# Minibinder variants against a HEPN domain-containing protein from Gammaproteobacteria

Target sequence: MTNKMLFVRGYDHSIYMMANEFYHLATSIPVSERYAAYIVNLSFSIELYIKSLDVSQLMVFIENDLFADSIEKIVNVRVSGHSLLSMFSKLPREIRAEMESEYDKQFGFNLVSDLESIKNAFVEYRYIFEKNSSSINLSAVEDIAEFLKNFIEQRYR

Starting binder: HPLTREELIERGINLGFRMREYLRERGFTLKGVRVSFDPSEVEVIVRTDNEAIKAALAEFLAQ

Computed backbone of the complex, before any changes:
């Protein structure tokens, strides 16, 4: 019995579309109501946008007496966790460099520095009220989410 | 009744996003907006040396 394995690495449009759902949920919130849910949904969209850029799919051909050829697709997101900076750092070097260049062109800011400032936003905001002190970079949350949505859309039309 | 710490933090966050939107509507991009807090206070911090942005923020805050 021979199992054949094929690793396919790249962009996953389904994850990008899921990120868009959370981005849309956030941006549909009226400006006068933007605080907790707005930050959480933007942060989750950012996480999913990053995850969409480095997906490994393992395809296993399983020989079956009832079916001559069957393919079992195993989607494995290579980037994991909720630290946004750590997740970005695990992306392939070429795409990281391209994103850093385009972010600087668009906003005049450093992408890595802005990601550092919000790296645990999803986790930190859920527990923010338990902290004695903290700081939240509101500009970076909005700018990074907008950047990722548009960058991925343009690159993978 | 007095606001809870949670309510003050949330109001600070909302103020920061409203400032950004007010300026965006007027053709400005307001960067460097942060909410900072400790046990004593909640601050909305805006860092800019752009005089037009400062004037627009003064108008926003006067509302």
């Amino acid at each position: 019995m021979t199992n054949k394995m094929l690793f396919v690495r790249g962009y996953d449009h389904s994850i990008y579309m899921m990120a868009n759902e959370f981005y849309h949920l956030a941006t549909s919130i009226p400006v006068s109501e933007r605080y907790a849910a707005y930050i959480v949904n933007l942060s989750f969209s950012i996480e999913l946008y990053i995850k969409s850029l480095d997906v490994s799919q393992l395809m296993v051909f399983i020989e079956n007496d009832l079916f001559a050829d069957s393919i079992e697709k195993i989607v494995n997101v290579r980037v994991s966790g909720h630290s946004l900076l750590s997740m970005f750092s695990k992306l392939p070097r070429e795409i990281r460099a391209e994103m850093e260049s385009e972010y600087d062109k668009q906003f005049g800011f450093n992408l890595v520095s802005d990601l550092e400032s919000i790296k645990n936003a999803f986790v930190e905001y859920r527990y923010i009220f338990e902290k004695n002190s903290s700081s939240i970079n509101l500009s970076a949350v909005e700018d990074i989410a907008e950047f990722l949505k548009n960058f991925i859309e343009q690159r993978y039309r | 009744h007095p606001l809870t710490r949670e309510e003050l933090i949330e109001r600070g966050i909302n103020l920061g996003f409203r400032m950004r939107e007010y300026l965006r509507e007027r053709g400005f991009t307001l960067k460097g907006v942060r909410v900072s807090f400790d046990p004593s206070e909640v601050e909305v911090i805006v860092r800019t040396d752009n005089e037009a942005i400062k004037a627009a923020l003064a108008e926003f805050l006067a509302q």

Nothing here is measured in a laboratory: both the structures and the effect of each swap are computed predictions.

## p.Arg20Leu/p.Phe37Asp

On the binder's helix, Arg20 hydrogen-bonds to target Ser139 and forms salt bridges with Glu142 and Asp143. On its strand, Phe37 lies against target Ile128, Ser133 and Ser134.

The calculation strongly disfavors this variant, so the starting design remains the incumbent, the best so far. Leu20 cannot pair with the acids, while Asp37 finds hydrogen bonds around target Asn132 to Ser134 but leaves Ile128. Either loss could be responsible.

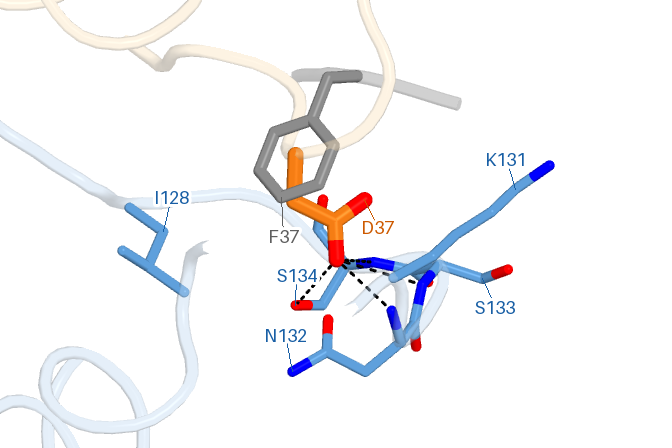
The p.Phe37Asp swap near target Ile128 and Lys131 to Ser134, with the old side chain gray, the new one orange and target residues blue. The close-ups each come from a single predicted structure, whose polar contacts are dashed; the text counts only contacts that most of the models share.

## p.Glu10Val/p.Lys31Val

The binder's helical Glu10 rests on target Tyr35 and Phe129, and its loop residue Lys31 contacts target Phe107 and Phe109.

The pair is predicted to be neutral and is not kept. Val10 retains both aromatic neighbors. Val31 only grazes target Ser139, but binder Leu30 now reaches Phe107, perhaps compensating.

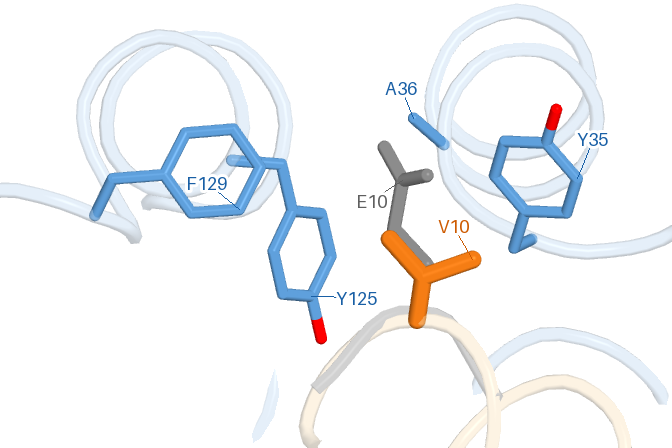
The p.Glu10Val swap beside target Tyr35, Ala36, Tyr125 and Phe129.

## p.Phe37Met/p.Asp38Tyr

Binder Phe37 covers target Ile128 and pairs its backbone with Ser134. Next along the strand, Asp38 merely brushes target Asn132 and Ser133.

This combination is disfavored by the calculation and dropped. Met37 still reaches Ile128 but leans toward target Ser135 and Ile136, and Tyr38 adds no real contact. A flexible chain may substitute poorly for a flat ring, although the swaps cannot be separated.

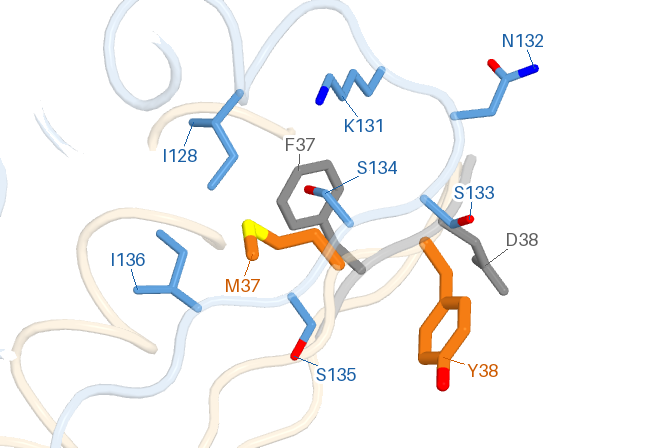
The p.Phe37Met/p.Asp38Tyr swaps with target Ile128 and Lys131 to Ile136.

## p.Phe37Gln

Here the binder's ring against target Ile128, Ser133 and Ser134 is replaced alone.

The swap is predicted to be deleterious, and Phe37 stays. Gln37 hydrogen-bonds to Ser134 and to the backbone of target Ile128 and Lys131, but no longer packs against Ile128. Polar bonds, which must compete with water, apparently do not repay the loss of the ring.

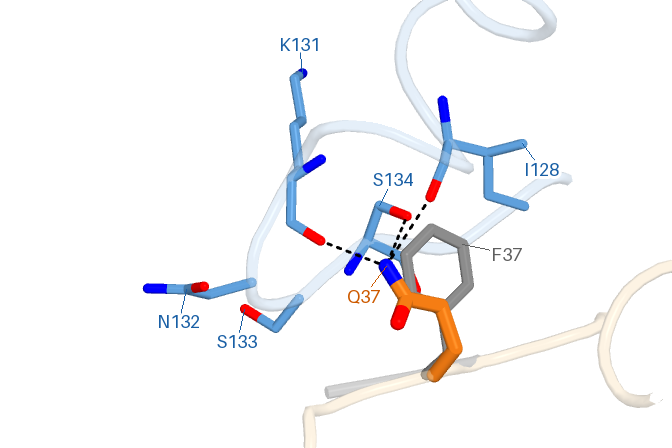
The p.Phe37Gln swap facing target Ile128 and Lys131 to Ser134.

## p.Glu10Asp/p.Phe37Tyr

Binder Glu10, against target Tyr35 and Phe129, is shortened, and Phe37, against target Ile128, receives a hydroxyl.

The calculation favors this variant, which becomes the incumbent. Both residues keep their packing and gain a hydrogen bond to the target backbone, Asp10 at Ala36 and Tyr37 at Ile128. Tyrosine plausibly offers a polar bond without sacrificing the ring, but this comparison cannot divide the credit.

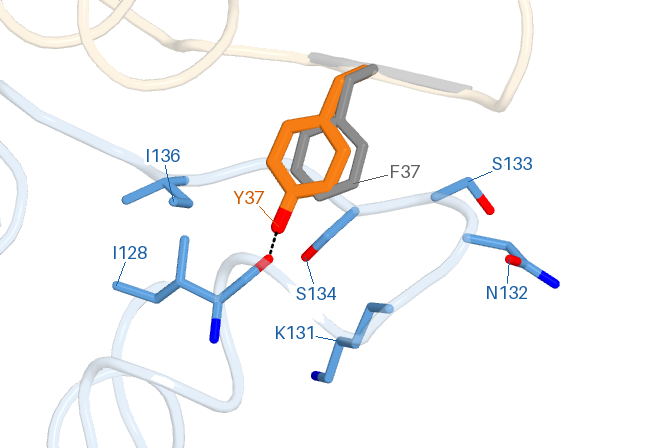
The p.Phe37Tyr swap among target Ile128, Lys131 to Ser134 and Ile136.

## p.Arg20His

Binder Arg20 engages target Ser139 and the acidic pair Glu142 and Asp143.

Histidine is predicted to be strongly deleterious and is rejected. It hydrogen-bonds to Glu142, but the salt bridges disappear. Histidine is shorter and mostly uncharged at neutral pH, so this result, like the leucine variant, suggests a need for a long, positive side chain.

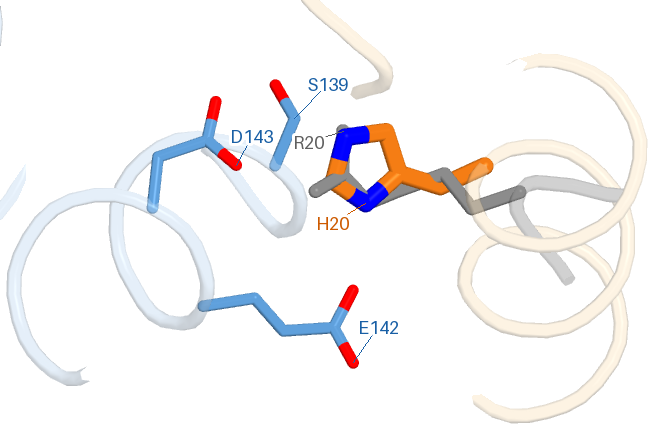
The p.Arg20His swap opposite target Ser139, Glu142 and Asp143.

## p.Phe17Asn

From the binder's helix, Phe17 nestles among target Arg34, Tyr38, Ile39, Leu138 and Glu142.

The calculation disfavors asparagine, so the incumbent stands. Asn17 bonds to the backbone of target Arg34 but loses Ile39, Leu138 and Glu142. A small amide probably leaves this partly hydrophobic site underfilled.

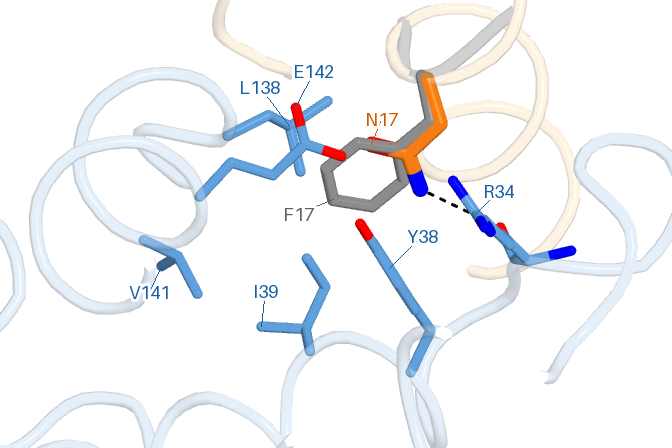
The p.Phe17Asn swap amid target Arg34, Tyr38, Ile39, Leu138, Val141 and Glu142.

## p.Lys31Arg

In the binder's loop, Lys31 leans on target Phe107 and Phe109.

The predicted effect is neutral, and lysine is retained. Arg31 forms salt bridges with target Asp114 and Asp143 while giving up Phe107. These changes may cancel; new charge pairs do not guarantee a gain.

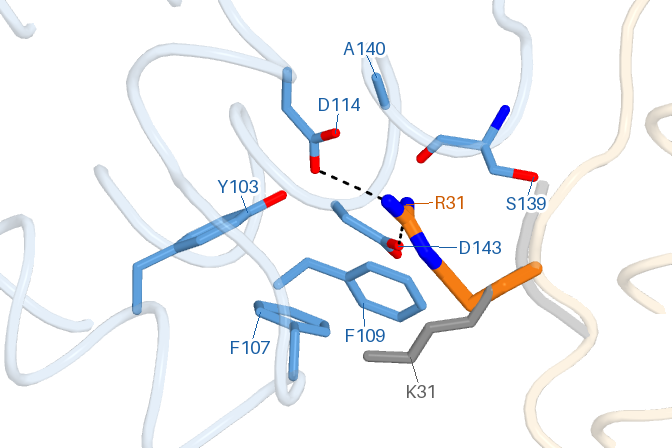
The p.Lys31Arg swap near target Phe107, Phe109, Asp114 and Asp143.

## p.Asp10Trp/p.Asn14Phe

Binder Asp10 touches target Tyr35, Ala36 and Phe129. One helical turn along, Asn14 hydrogen-bonds to the backbone of target Val31 and Arg34.

This variant is heavily disfavored by the calculation and discarded. Trp10 lies on Tyr35 and Phe129, and Phe14 on target Ser32 to Tyr35, but neither keeps its predecessor's hydrogen bonding. Leaving the target loop's backbone without partners is a likely cost, and added bulk may contribute.

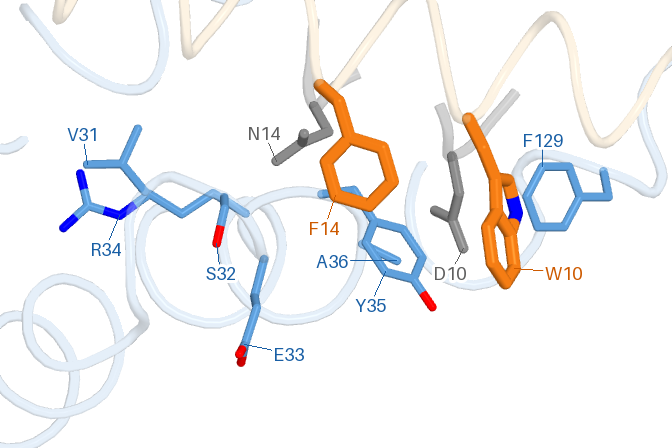
The p.Asp10Trp/p.Asn14Phe swaps along target Val31 to Ala36 and Phe129.

## p.Arg18Glu/p.Asp38Glu

The binder's helical Arg18 contacts target Val31, while Asp38 skims target Asn132 and Ser133.

The pair is predicted to be strongly deleterious and is not adopted. Both glutamates keep the same neighbors, so the contacts do not explain the result. The charge reversal at position 18 is a possible cause, but it is not tested alone.

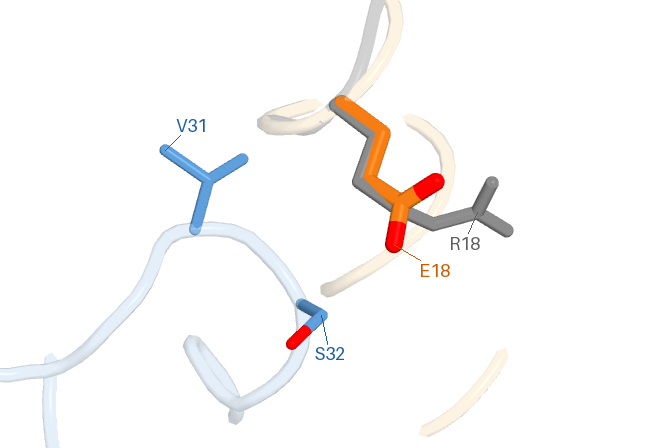
The p.Arg18Glu swap next to target Val31 and Ser32.

## p.Thr29His

Thr29, in the binder's loop, has no consistent contact with the target.

Histidine is predicted to be beneficial and joins the incumbent. His29 packs against target Phe107 and hydrogen-bonds to Asp143, although binder Arg24 loses its salt bridge to target Glu142. A polar ring seems well suited to a spot offering both an aromatic and an acidic partner.

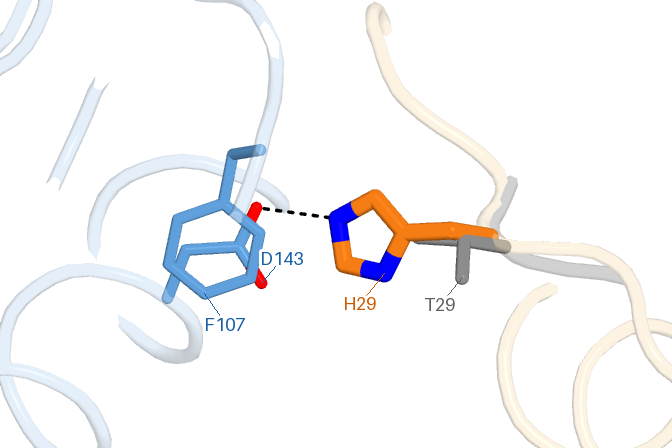
The p.Thr29His swap with target Phe107 and Asp143.

## p.Asn14Asp

Binder Asn14 now hydrogen-bonds to the backbone of target Val31, Ser32 and Arg34.

The calculation strongly disfavors aspartate, and asparagine stays. Asp14 touches target Ser32 and Tyr35 but makes none of those bonds. Though similar in shape, it cannot donate hydrogen bonds to backbone carbonyls. Phenylalanine cannot either, which points to the amide as the feature that matters.

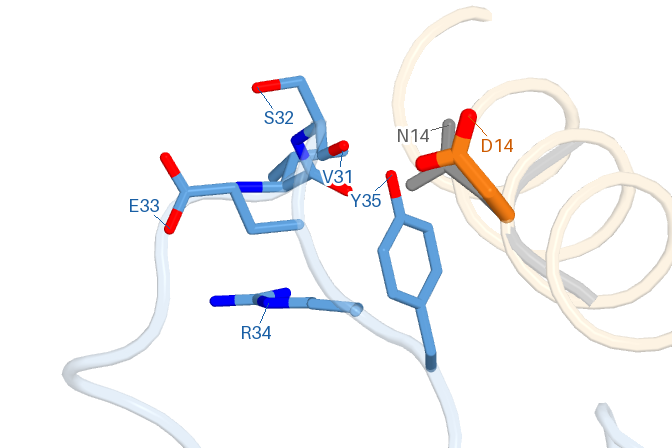
The p.Asn14Asp swap against target Val31 to Tyr35.

## p.Lys31Arg/p.Gly32Asn

In the current binder loop, Lys31 contacts target Tyr103 and Phe109 and pairs with Asp114 and Asp143. The backbone of Gly32 bonds to target Ser139.

This variant is favored by the calculation and becomes the incumbent. The binder shifts on the target: Arg31 bonds to the backbone of target Asp104 and Lys105 and lies along Gln106 to Gly108, while Asn32 pairs backbones with Phe107. The binder's strand also takes new partners, and its Arg24 regains target Glu142.

Arginine alone is neutral in an earlier background, so Asn32 or the combination may drive the gain, perhaps because replacing a flexible glycine reshapes the loop.

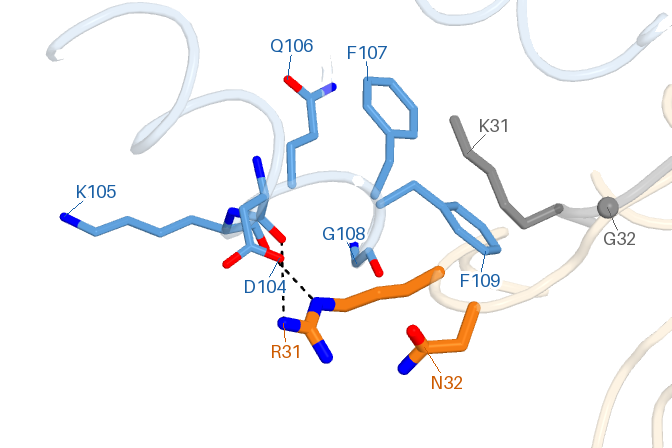
The p.Lys31Arg/p.Gly32Asn swaps by target Asp104 to Phe109, with the old binder laid onto the new pose.

## p.Gly16Asn/p.Arg34Asn

The binder's helical Gly16 scarcely reaches target Leu138. On its strand, Arg34 now contacts target Phe109, Asn137 and Ser139 and forms a salt bridge with Asp114.

The pair is predicted to be strongly deleterious and is set aside. The binder moves, with Asn16 against Leu138 and Asn34 only grazing target Ser135 and Ile136. Loss of the arginine's contacts, crowding at position 16, or both could be the cause.

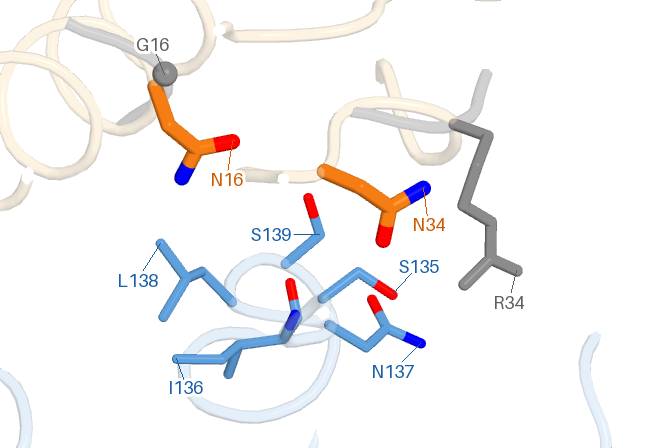
The p.Gly16Asn/p.Arg34Asn swaps near target Ser135 to Ser139, with the old binder laid onto the new pose.

## p.Asp10Glu

In the incumbent, binder Asp10 contacts only target Tyr35.

Restoring glutamate is predicted to be neutral, so Asp10 remains. Glu10 also reaches target Phe129, to no evident benefit. This hints that Tyr37 supplies the gain in p.Glu10Asp/p.Phe37Tyr, though the pose has since changed.

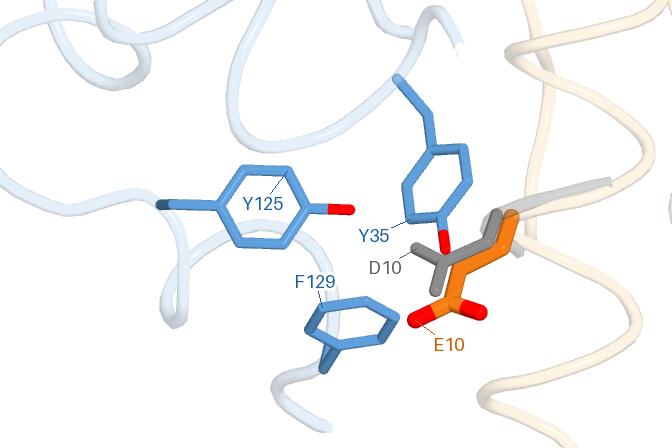
The p.Asp10Glu swap beside target Tyr35, Tyr125 and Phe129.

## p.Asp10Val/p.Arg34Tyr

Binder Asp10 rests on target Tyr35, and binder Arg34 spans target Phe109, Asp114, Asn137 and Ser139.

The calculation disfavors this variant, and the incumbent holds. In a shifted pose, Val10 adds target Phe129, while Tyr34 keeps only Asn137. Since valine at position 10 appears in an earlier neutral pair, losing the arginine and its salt bridge is the likelier cause.

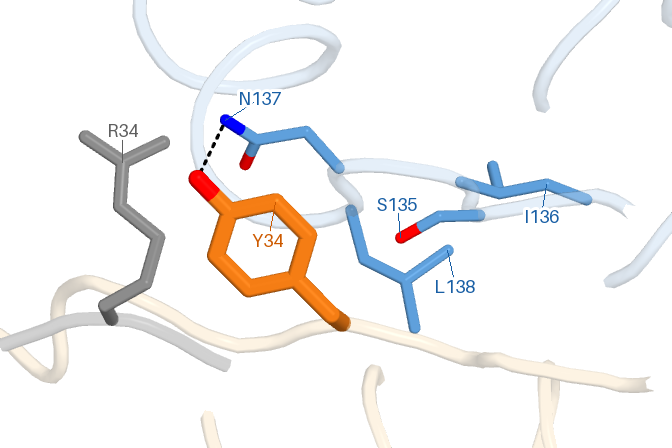
The p.Arg34Tyr swap near target Ser135 to Leu138, with the old binder laid onto the new pose.

## p.Asp38Ser

Binder Asp38 now has only a glancing contact with target Ser135.

Serine is predicted to be deleterious and is not kept. Ser38 brushes target Asn132 and Ser133, the pose shifts, and binder Arg31 loses its bond to target Asp104. Direct contacts at position 38 do not explain this; the aspartate may help position the strand indirectly.

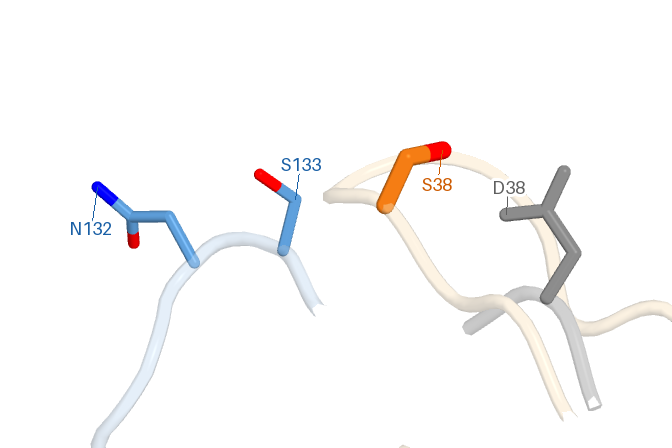
The p.Asp38Ser swap by target Asn132 and Ser133, with the old binder laid onto the new pose.

## p.Asp10Met/p.Val35His

Binder Asp10 touches target Tyr35, while the backbone of the strand residue Val35 bonds to target Leu138 and Ser139.

This pair is disfavored by the calculation and dropped. Met10 adds target Phe129. The binder shifts, and His35 touches Leu138 but pairs its backbone with Ile136 instead. Valine, a good strand former, may better support the incumbent's pairing, though neither swap is tested alone.

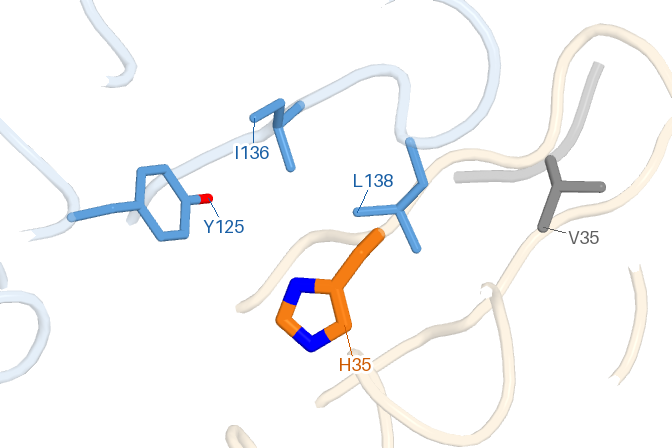
The p.Val35His swap with target Tyr125, Ile136 and Leu138, with the old binder laid onto the new pose.

## p.Asp10Leu

Binder Asp10, against target Tyr35, is exchanged for a hydrophobic residue of similar size.

The calculation registers no real change, and the incumbent is retained. Like glutamate, Leu10 contacts both target Tyr35 and Phe129, suggesting that charge matters little here.

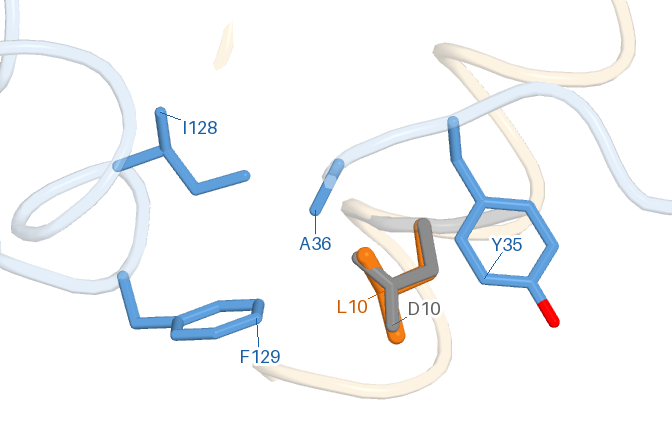
The p.Asp10Leu swap among target Tyr35, Ala36, Ile128 and Phe129.

## The resulting design

The best design carries p.Glu10Asp/p.Thr29His/p.Lys31Arg/p.Gly32Asn/p.Phe37Tyr. The calculation favors it strongly over the start and models its interface with confidence.

Final binder: HPLTREELIDRGINLGFRMREYLRERGFHLRNVRVSYDPSEVEVIVRTDNEAIKAALAEFLAQ

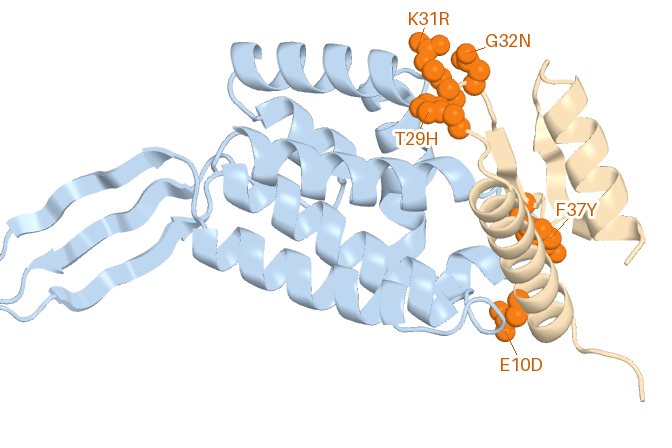
The whole final complex, with the target pale blue, the binder pale orange and side chains that differ from the start as orange spheres.

## What the predictions favor for this target

On the binder's helix, the predictions favor a hydrogen-bond-donating amide at position 14 for the backbone of target Val31, Ser32 and Arg34. They favor an aromatic ring at 17, against target Tyr38, Ile39 and Leu138, and arginine at 20 for target Glu142 and Asp143. Position 10 accepts aspartate, glutamate or leucine.

In the binder's loop, Arg31 and Asn32 are favored together, engaging target Asp104 to Gly108. His29 helps when introduced, although it has no steady contact in the final pose.

On the binder's strand, the evidence comes largely from paired swaps. It supports arginine at 34 for target Asp114, valine at 35 for backbone pairing with target Leu138 and Ser139, and an aromatic residue at 37, where tyrosine ends up against target Leu138.

The predictions argue against removing the positive charge at binder position 20, placing an acid at 14, or trading the rings at 17 and 37 for polar amides. Changes to binder Arg18 and Asp38 also call for caution, since variants that alter them are disfavored even though both residues make little contact.